Tuning a nanobody against a DUF4397 domain-containing protein

The target, a DUF4397 domain-containing protein from Lachnospiraceae or possibly one domain of it: MMDFDQEDYGLIADSEEERSIGPFARVRFMHAASGYGPMNIHVDDLAVNQLNFGTASTFATIPDGFAMVTISSSRMPRVALIRRNMLFPAGSVLTAVIVNSPDGLDLKLIPEL

The starting binder, a 124-residue nanobody: QVQLQESGGGLVQAGESLRLSCAASGGTSSLKAAGWFRQAPGKEREFVASILLAIDVPYAMDFVKGRFTISRDNSKNTLYLQMNSLKPEDTAVYYCAASGNVVKLFTGEQADYWGQGTQVTVSS

Computed backbone of the complex, before any changes:
């Protein structure tokens, strides 16, 4: 059903500069929630597994915009402890910190830039 | 260059409280984290607690959980460690530390800046 928009009319832009190349954000996660075991984190295709208390992941590149962030115990990875739609601005470099809260856990973003 | 000066150490009896202060001066606007380490005689220096300055979120090790509270006063560029229910095993030199890197103090890596330390002695 897409025979019109793929008619290969001469696109002026190179394939490297086609609209498919979008801006990105960079994010890493820190586990600062005392009393909790290792965590699993999912953001779209990004997965961080077995993030131990007192450690941080490496930076990963994700698309800009809103994304669902799911954090679970590594011991029970199907049970979300945090499920939150979060904004990742284009060009941002963020450290997302898992912290204690009165009701369990919270997630806070620290801009690095 | 950042300079850190601790104060508030001393001799106390077990079960008592003590409040340490760390005054920061110099180019402190570049700092991302600040915290406390301690070193008992004959032992390696160990991380105690830190605060992530941008979001004012504290983090402390399990061995001091519920007893020590880290805080700060931005108007005075001062970091505090409130130590309650002190035990003889808390006896150590306490060092203030700071870093321009969010994760260095958190992961126990070497901090960029250190104070000279303040002695805390807890008698039984």
């Amino acid at each position: 059903m897409m025979d019109f928009d793929q008619e290969d009319y001469g696109l002026i832009a190179d394939s490297e500069e086609e609209r498919s190349i979008g801006p990105f954000a960079r994010v890493r996660f820190m586990h600062a929630a005392s009393g909790y075991g290792p965590m699993n984190i999912h953001v779209d295709d990004l997965a961080v597994n077995q993030l131990n208390f007192g450690t941080a992941s490496t930076f990963a590149t994700i698309p800009d915009g809103f994304a669902m962030v799911t954090i679970s115990s590594s011991r029970m990875p199907r049970v979300a402890l945090i499920r939150r739609n979060m904004l990742f601005p284009a060009g941002s470099v963020l450290t997302a910190v898992i912290v204690n809260s009165p009701d369990g856990l919270d997630l806070k973003l620290i801009p690095e830039l | 260059q950042v300079q850190l000066q601790e104060s508030g150490g001393g001799l106390v009896q077990a079960g008592e409280s003590l409040r340490l202060s760390c005054a920061a001066s110099g180019g402190t606007s570049s700092l991302k984290a600040a915290g406390w380490f301690r070193q008992a005689p004959g032992k390696e220096r160990e991380f105690v607690a830190s605060i992530l300055l941008a979001i004012d979120v504290p983090y402390a090790m399990d061995f001091v959980k519920g007893r020590f509270t880290i805080s700060r006063d931005n108007s005075k560029n001062t970091l505090y460690l409130q130590m309650n229910s002190l035990k003889p095993e808390d006896t150590a030199v306490y060092y203030c530390a700071a870093s321009g890197n969010v994760v260095k103090l958190f992961t126990g890596e070497q901090a960029d800046y250190w104070g000279q330390g303040t002695q805390v002695t807890v008698s039984s």

The target site spans strand residues Arg28, Met30, His31, Thr95, Val97, Val99 and Lys108 to Ile110, and loop residues Ala32, Ser34, Phe53 to Thr55 and Glu112. The binder meets it with CDR2 (positions in the 50s) and CDR3 (the low 100s). Numbering is sequential along each chain and follows no antibody scheme.

All structures and binding effects here are computed, not measured. Each candidate is made from the best design so far, the incumbent, and compared with it.

What's the verdict on L52Q, I55L and F106Y together? Binder Leu52 touches target Met30, Val97 and Ile110; Ile55 touches Lys108 and Ile110; and Phe106 covers Met30, Ala32, Gly54 and Thr55. The prediction is unfavourable, with weaker binding. No reliable pose emerges, and the blame cannot be divided among the changes.

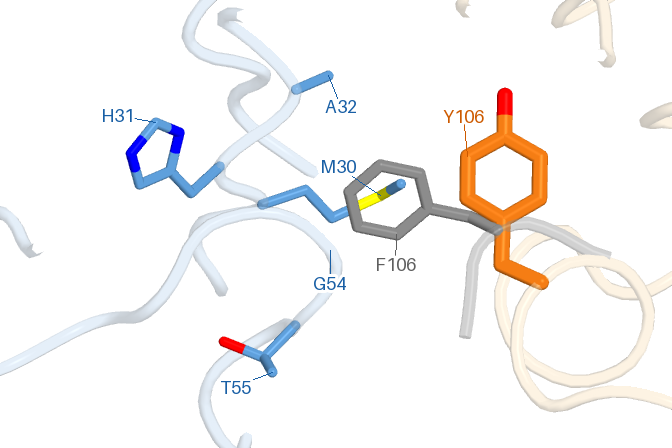
F106Y on the earlier pose near target Met30, Ala32 and Gly54, with the old side chain gray, the new one orange and target residues blue. In every panel, a dashed line is a polar contact in that particular model; a bond that most other predictions lack is treated as absent in the text.

Does binding rise when F106L replaces the ring lying over target Met30, Ala32, Gly54 and Thr55? No, it is predicted to fall, and the binder cannot be placed with confidence. In this starting arrangement, leucine may cover too little of the patch.

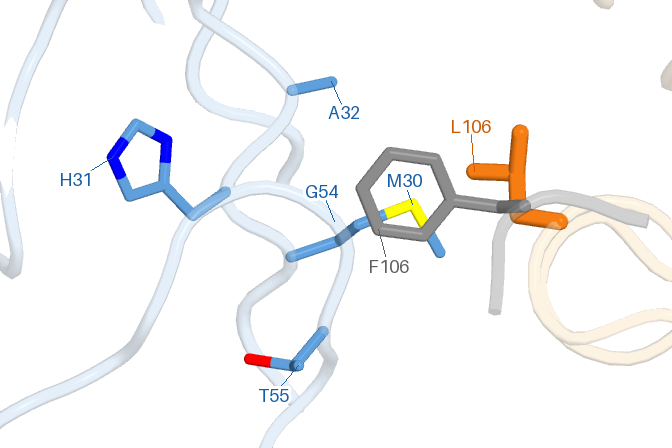
F106L beside target Met30, Ala32, Gly54 and Thr55.

If V57E, at the valine touching target Val99, were the only difference, would binding remain the same? No, it is expected to decrease. The pose is uncertain, but a carboxylate is probably a poor partner for that nonpolar neighbour.

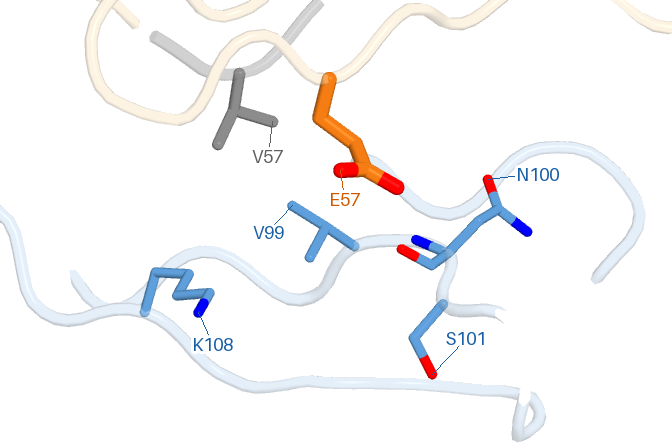
V57E beside target Val99, Asn100, Ser101 and Lys108.

Is L52D, at the leucine resting on target Met30, Val97 and Ile110, a downgrade? Yes, a predicted downgrade, with no dependable pose. Aspartate is shorter, and burying its charge among hydrophobic side chains is likely to be costly.

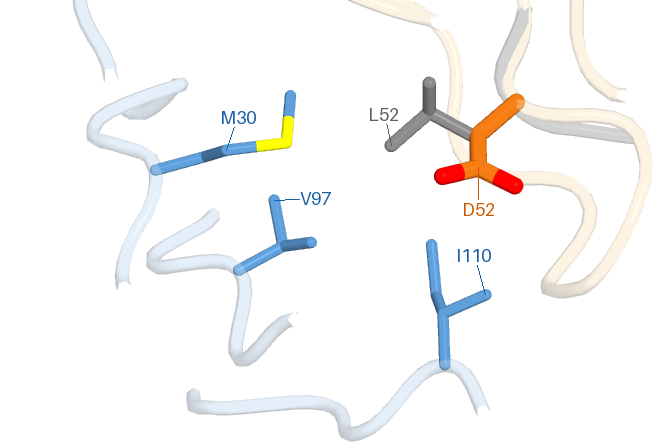
L52D on the earlier pose, with target Met30, Val97 and Ile110.

Do L52R and T107V bring a gain in affinity? Binder Leu52 sits on that same hydrophobic patch, while Thr107 only grazes target Gly54. No, the pair reduces predicted affinity and leaves the pose unsettled. Arginine's charge may suit the patch poorly, though neither change is tested alone.

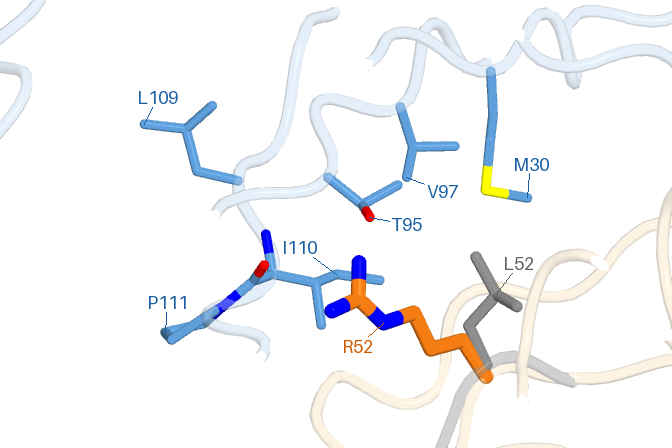
L52R on the earlier pose, with target Met30, Thr95, Val97 and Ile110.

Does F106D, at the ring spanning target Met30, Ala32, Gly54 and Thr55, hurt binding? Yes, it hurts modelled binding, and no convincing complex forms. Aspartate presumably gives up nonpolar coverage while bringing a charge near Met30.

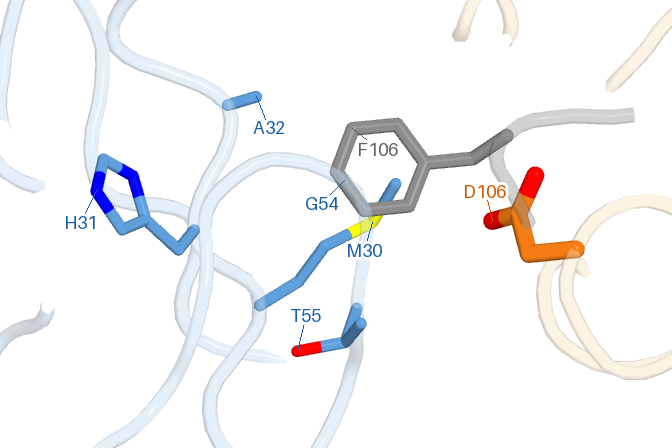
F106D beside target Met30, His31, Ala32 and Gly54.

What's the verdict on L52V, where leucine meets target Met30, Val97 and Ile110? Unfavourable, with weaker predicted binding and no trustworthy pose. Valine is also nonpolar, so leucine's reach or shape seems to matter as well.

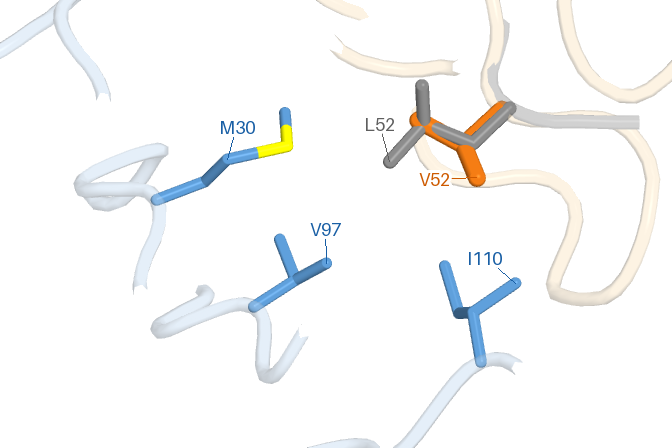
L52V beside target Met30, Val97 and Ile110.

Does binding rise after I55V, at the isoleucine against target Lys108 and Ile110? Yes, predicted binding rises greatly, and this candidate becomes the incumbent. Val55 keeps both partners. Binder Ala54 gains target Ile110, Tyr59 gains Ser34 and Phe106 gains Phe53, while binder Leu52 leaves Val97 and Ile110, and Val102 leaves Ile110. The smaller side chain may let the loops settle differently, though the contacts do not clearly explain so large a gain.

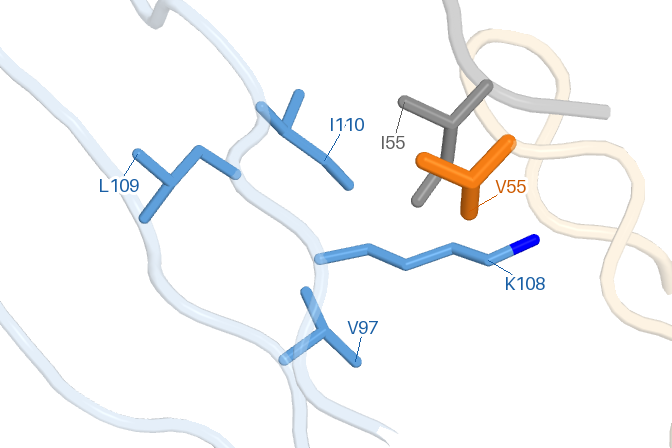
I55V beside target Val97, Lys108 and Ile110.

If Y59F, K104L and F106I were the only differences, would binding remain the same? Binder Tyr59 touches target Ser34 and Phe53, Lys104 has no stable partner, and Phe106 lies on Met30, Ala32 and Phe53. No, binding is expected to increase, and all three changes are carried forward.

The pose shifts. Binder Phe59 covers target Met30, Ala32 and Phe53, and Ile106 rests on Gly54 with a hydrogen bond between their backbones. Binder Leu52 gains target Met30 and Val97, while Leu104 makes no lasting contact. One ring seems to take over the patch another has vacated, but no single change can be credited.

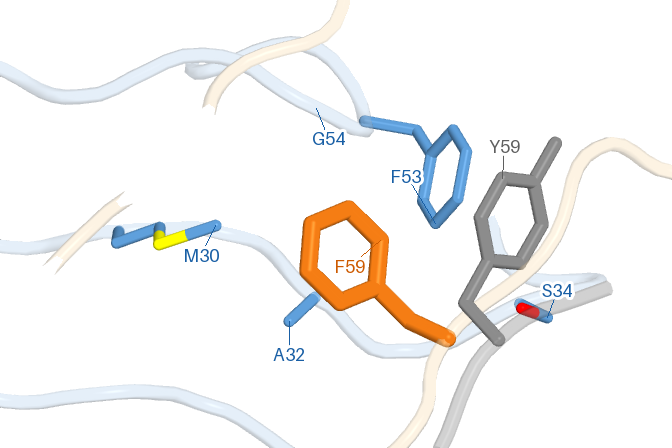
Y59F beside target Met30, Ala32, Ser34 and Phe53.

Should G108D, at a binder glycine with no persistent target contact, be considered a downgrade? No, it is a predicted upgrade and the new incumbent. Asp108 has no regular partner either, but the pose moves again. Binder Val102 gains target Met30 and a backbone hydrogen bond to Arg28, while Phe59 trades Met30 for Gly54. The effect is probably indirect, perhaps because replacing a flexible glycine reshapes CDR3.

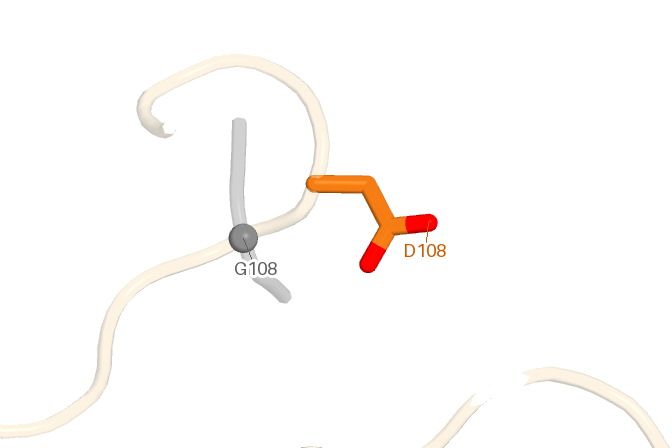
G108D with the old binder laid onto the new pose and no target residue close enough to draw.

Is V102Y a gain-of-affinity change? Binder Val102 touches target Met30, Ile110 and Glu112, and makes that bond to Arg28. No, it sharply reduces computed affinity. Tyr102 lies against target Arg28, Thr95 and Ile110 without the hydrogen bond, and binder Leu52 loses Val97 and Ile110. The ring may be too bulky for the loop to stay seated.

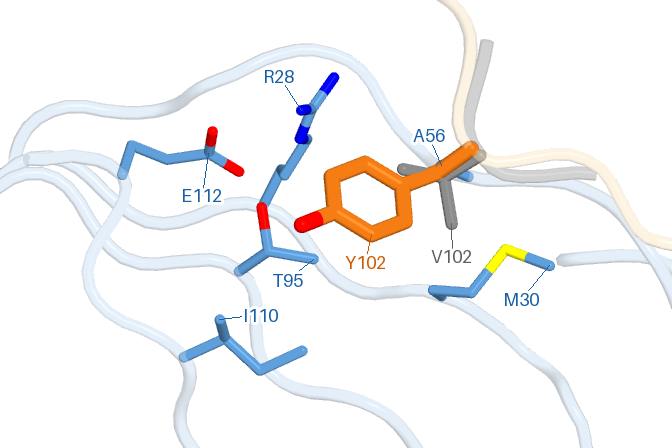
V102Y with the old binder laid onto the new pose, near target Arg28, Thr95 and Ile110.

Do V55I and L105N hurt binding? Binder Val55 touches target Lys108 and Ile110, and Leu105 just brushes Gly54. No, they are predicted to help, and both join the incumbent. Ile55 adds target Val97, Asn105 still only skims Gly54, and binder Leu52 loses Ile110. Isoleucine's reach may suit the shifted pose better than the starting one, or polar asparagine may suit a spot at the interface's edge; the pair cannot distinguish these.

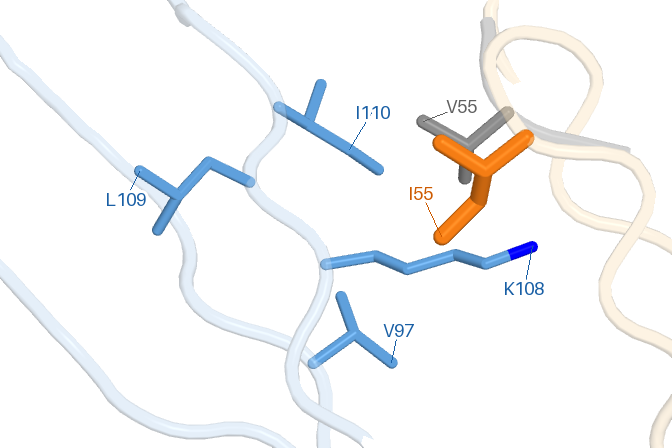
V55I beside target Val97, Lys108 and Ile110.

What's the verdict on V102M with L104S? Binder Val102 bonds to target Arg28 and touches Thr95, Ile110 and Glu112, while Leu104 has by now settled onto Met30, Ala32 and Gly54. Strongly unfavourable, with much weaker predicted binding. Met102 keeps valine's partners. Ser104 loses target Ala32 but hydrogen-bonds to the backbone of Gly54 and Thr55. Those bonds may not repay the lost hydrophobic cover, although methionine's length could also be responsible.

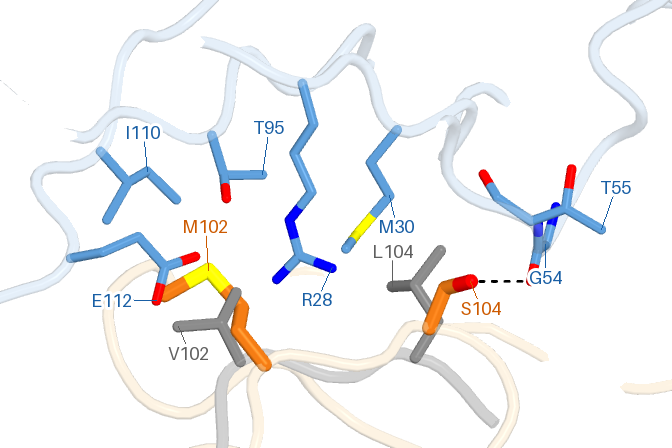
V102M and L104S among target Arg28, Met30, Gly54, Thr55 and Ile110.

Does binding rise after L104F and A111P? Binder Leu104 covers target Met30, Ala32 and Gly54, and binder Ala111 has no consistent contact. No, modelled binding falls steeply. Neither new residue holds onto the target, binder Val102 loses its bond to Arg28, and Ala54 leaves Ile110. The ring may not fit where leucine does, or proline may distort CDR3.

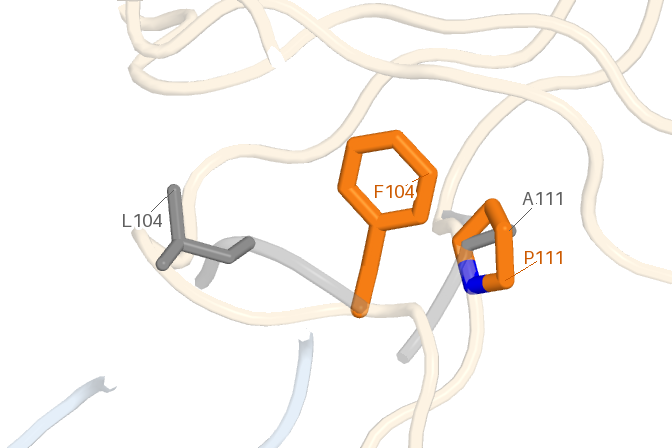
L104F and A111P with the old binder laid onto the new pose and no target residue close enough to draw.

If F59Y, at the ring touching target Phe53 and Gly54, were the only difference, would binding remain the same? Yes, it is predicted to stay about the same, so the incumbent keeps Phe59. Tyrosine has the same partners, suggesting that the added hydroxyl matters little in this pose.

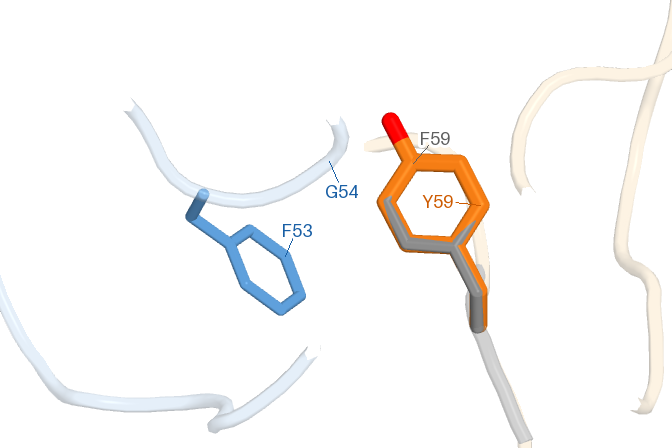
F59Y beside target Phe53 and Gly54.

Is A54F, at the binder alanine against target Ile110, a downgrade? Yes, a predicted downgrade, so alanine stays. Phe54 keeps Ile110 and adds target Pro111, so these contacts do not explain the loss. The ring may simply be awkward to accommodate.

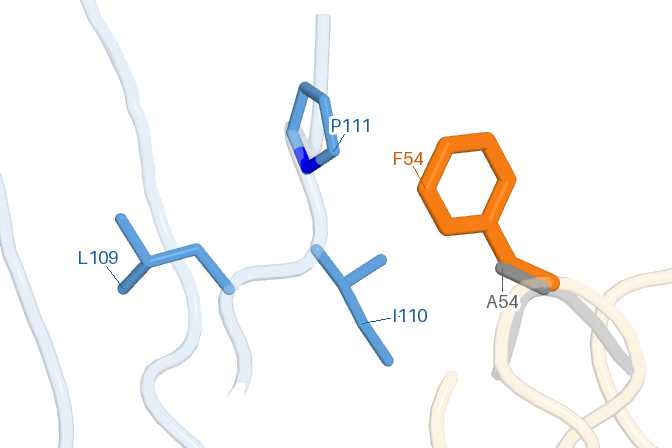
A54F beside target Leu109, Ile110 and Pro111.

The best design overall carries Y59F, K104L, L105N, F106I and G108D, with position 55 back at isoleucine. Its interface is confidently modelled, and it is predicted to bind far better than the start.

Its sequence: QVQLQESGGGLVQAGESLRLSCAASGGTSSLKAAGWFRQAPGKEREFVASILLAIDVPFAMDFVKGRFTISRDNSKNTLYLQMNSLKPEDTAVYYCAASGNVVLNITDEQADYWGQGTQVTVSS

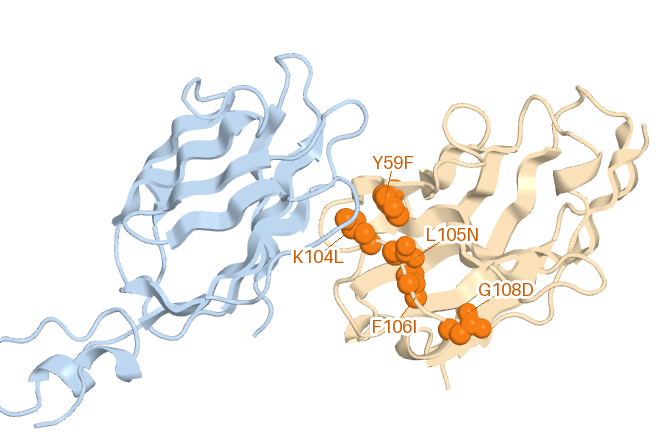
The whole final complex, with the target pale blue, the binder pale orange and the side chains that differ from the start as orange spheres.

What does this target want from a binder? The predictions favour mostly nonpolar side chains of well-matched size. In CDR2, that means leucine at 52 on target Val97, a small alanine at 54 on Ile110, isoleucine at 55 across Val97, Lys108 and Ile110, and valine at 57 on Val99. The choice at 55 may depend on context, since valine does much better in the starting design. Either phenylalanine or tyrosine serves at 59, against target Phe53 and Gly54.

In CDR3, they favour a compact valine at 102, touching target Thr95, Ile110 and Glu112 with a backbone hydrogen bond to Arg28, and leucine at 104 over Met30, Ala32 and Gly54. Aspartate at binder position 108 appears to help indirectly.

The predictions argue against charge at 52 or 57, a shorter side chain at 52, and large rings at 54 or 102. Leucine or aspartate alone is a poor replacement for the starting Phe106. Methionine at 102 and serine or phenylalanine at 104 also deserve caution, though each is tested only alongside another change.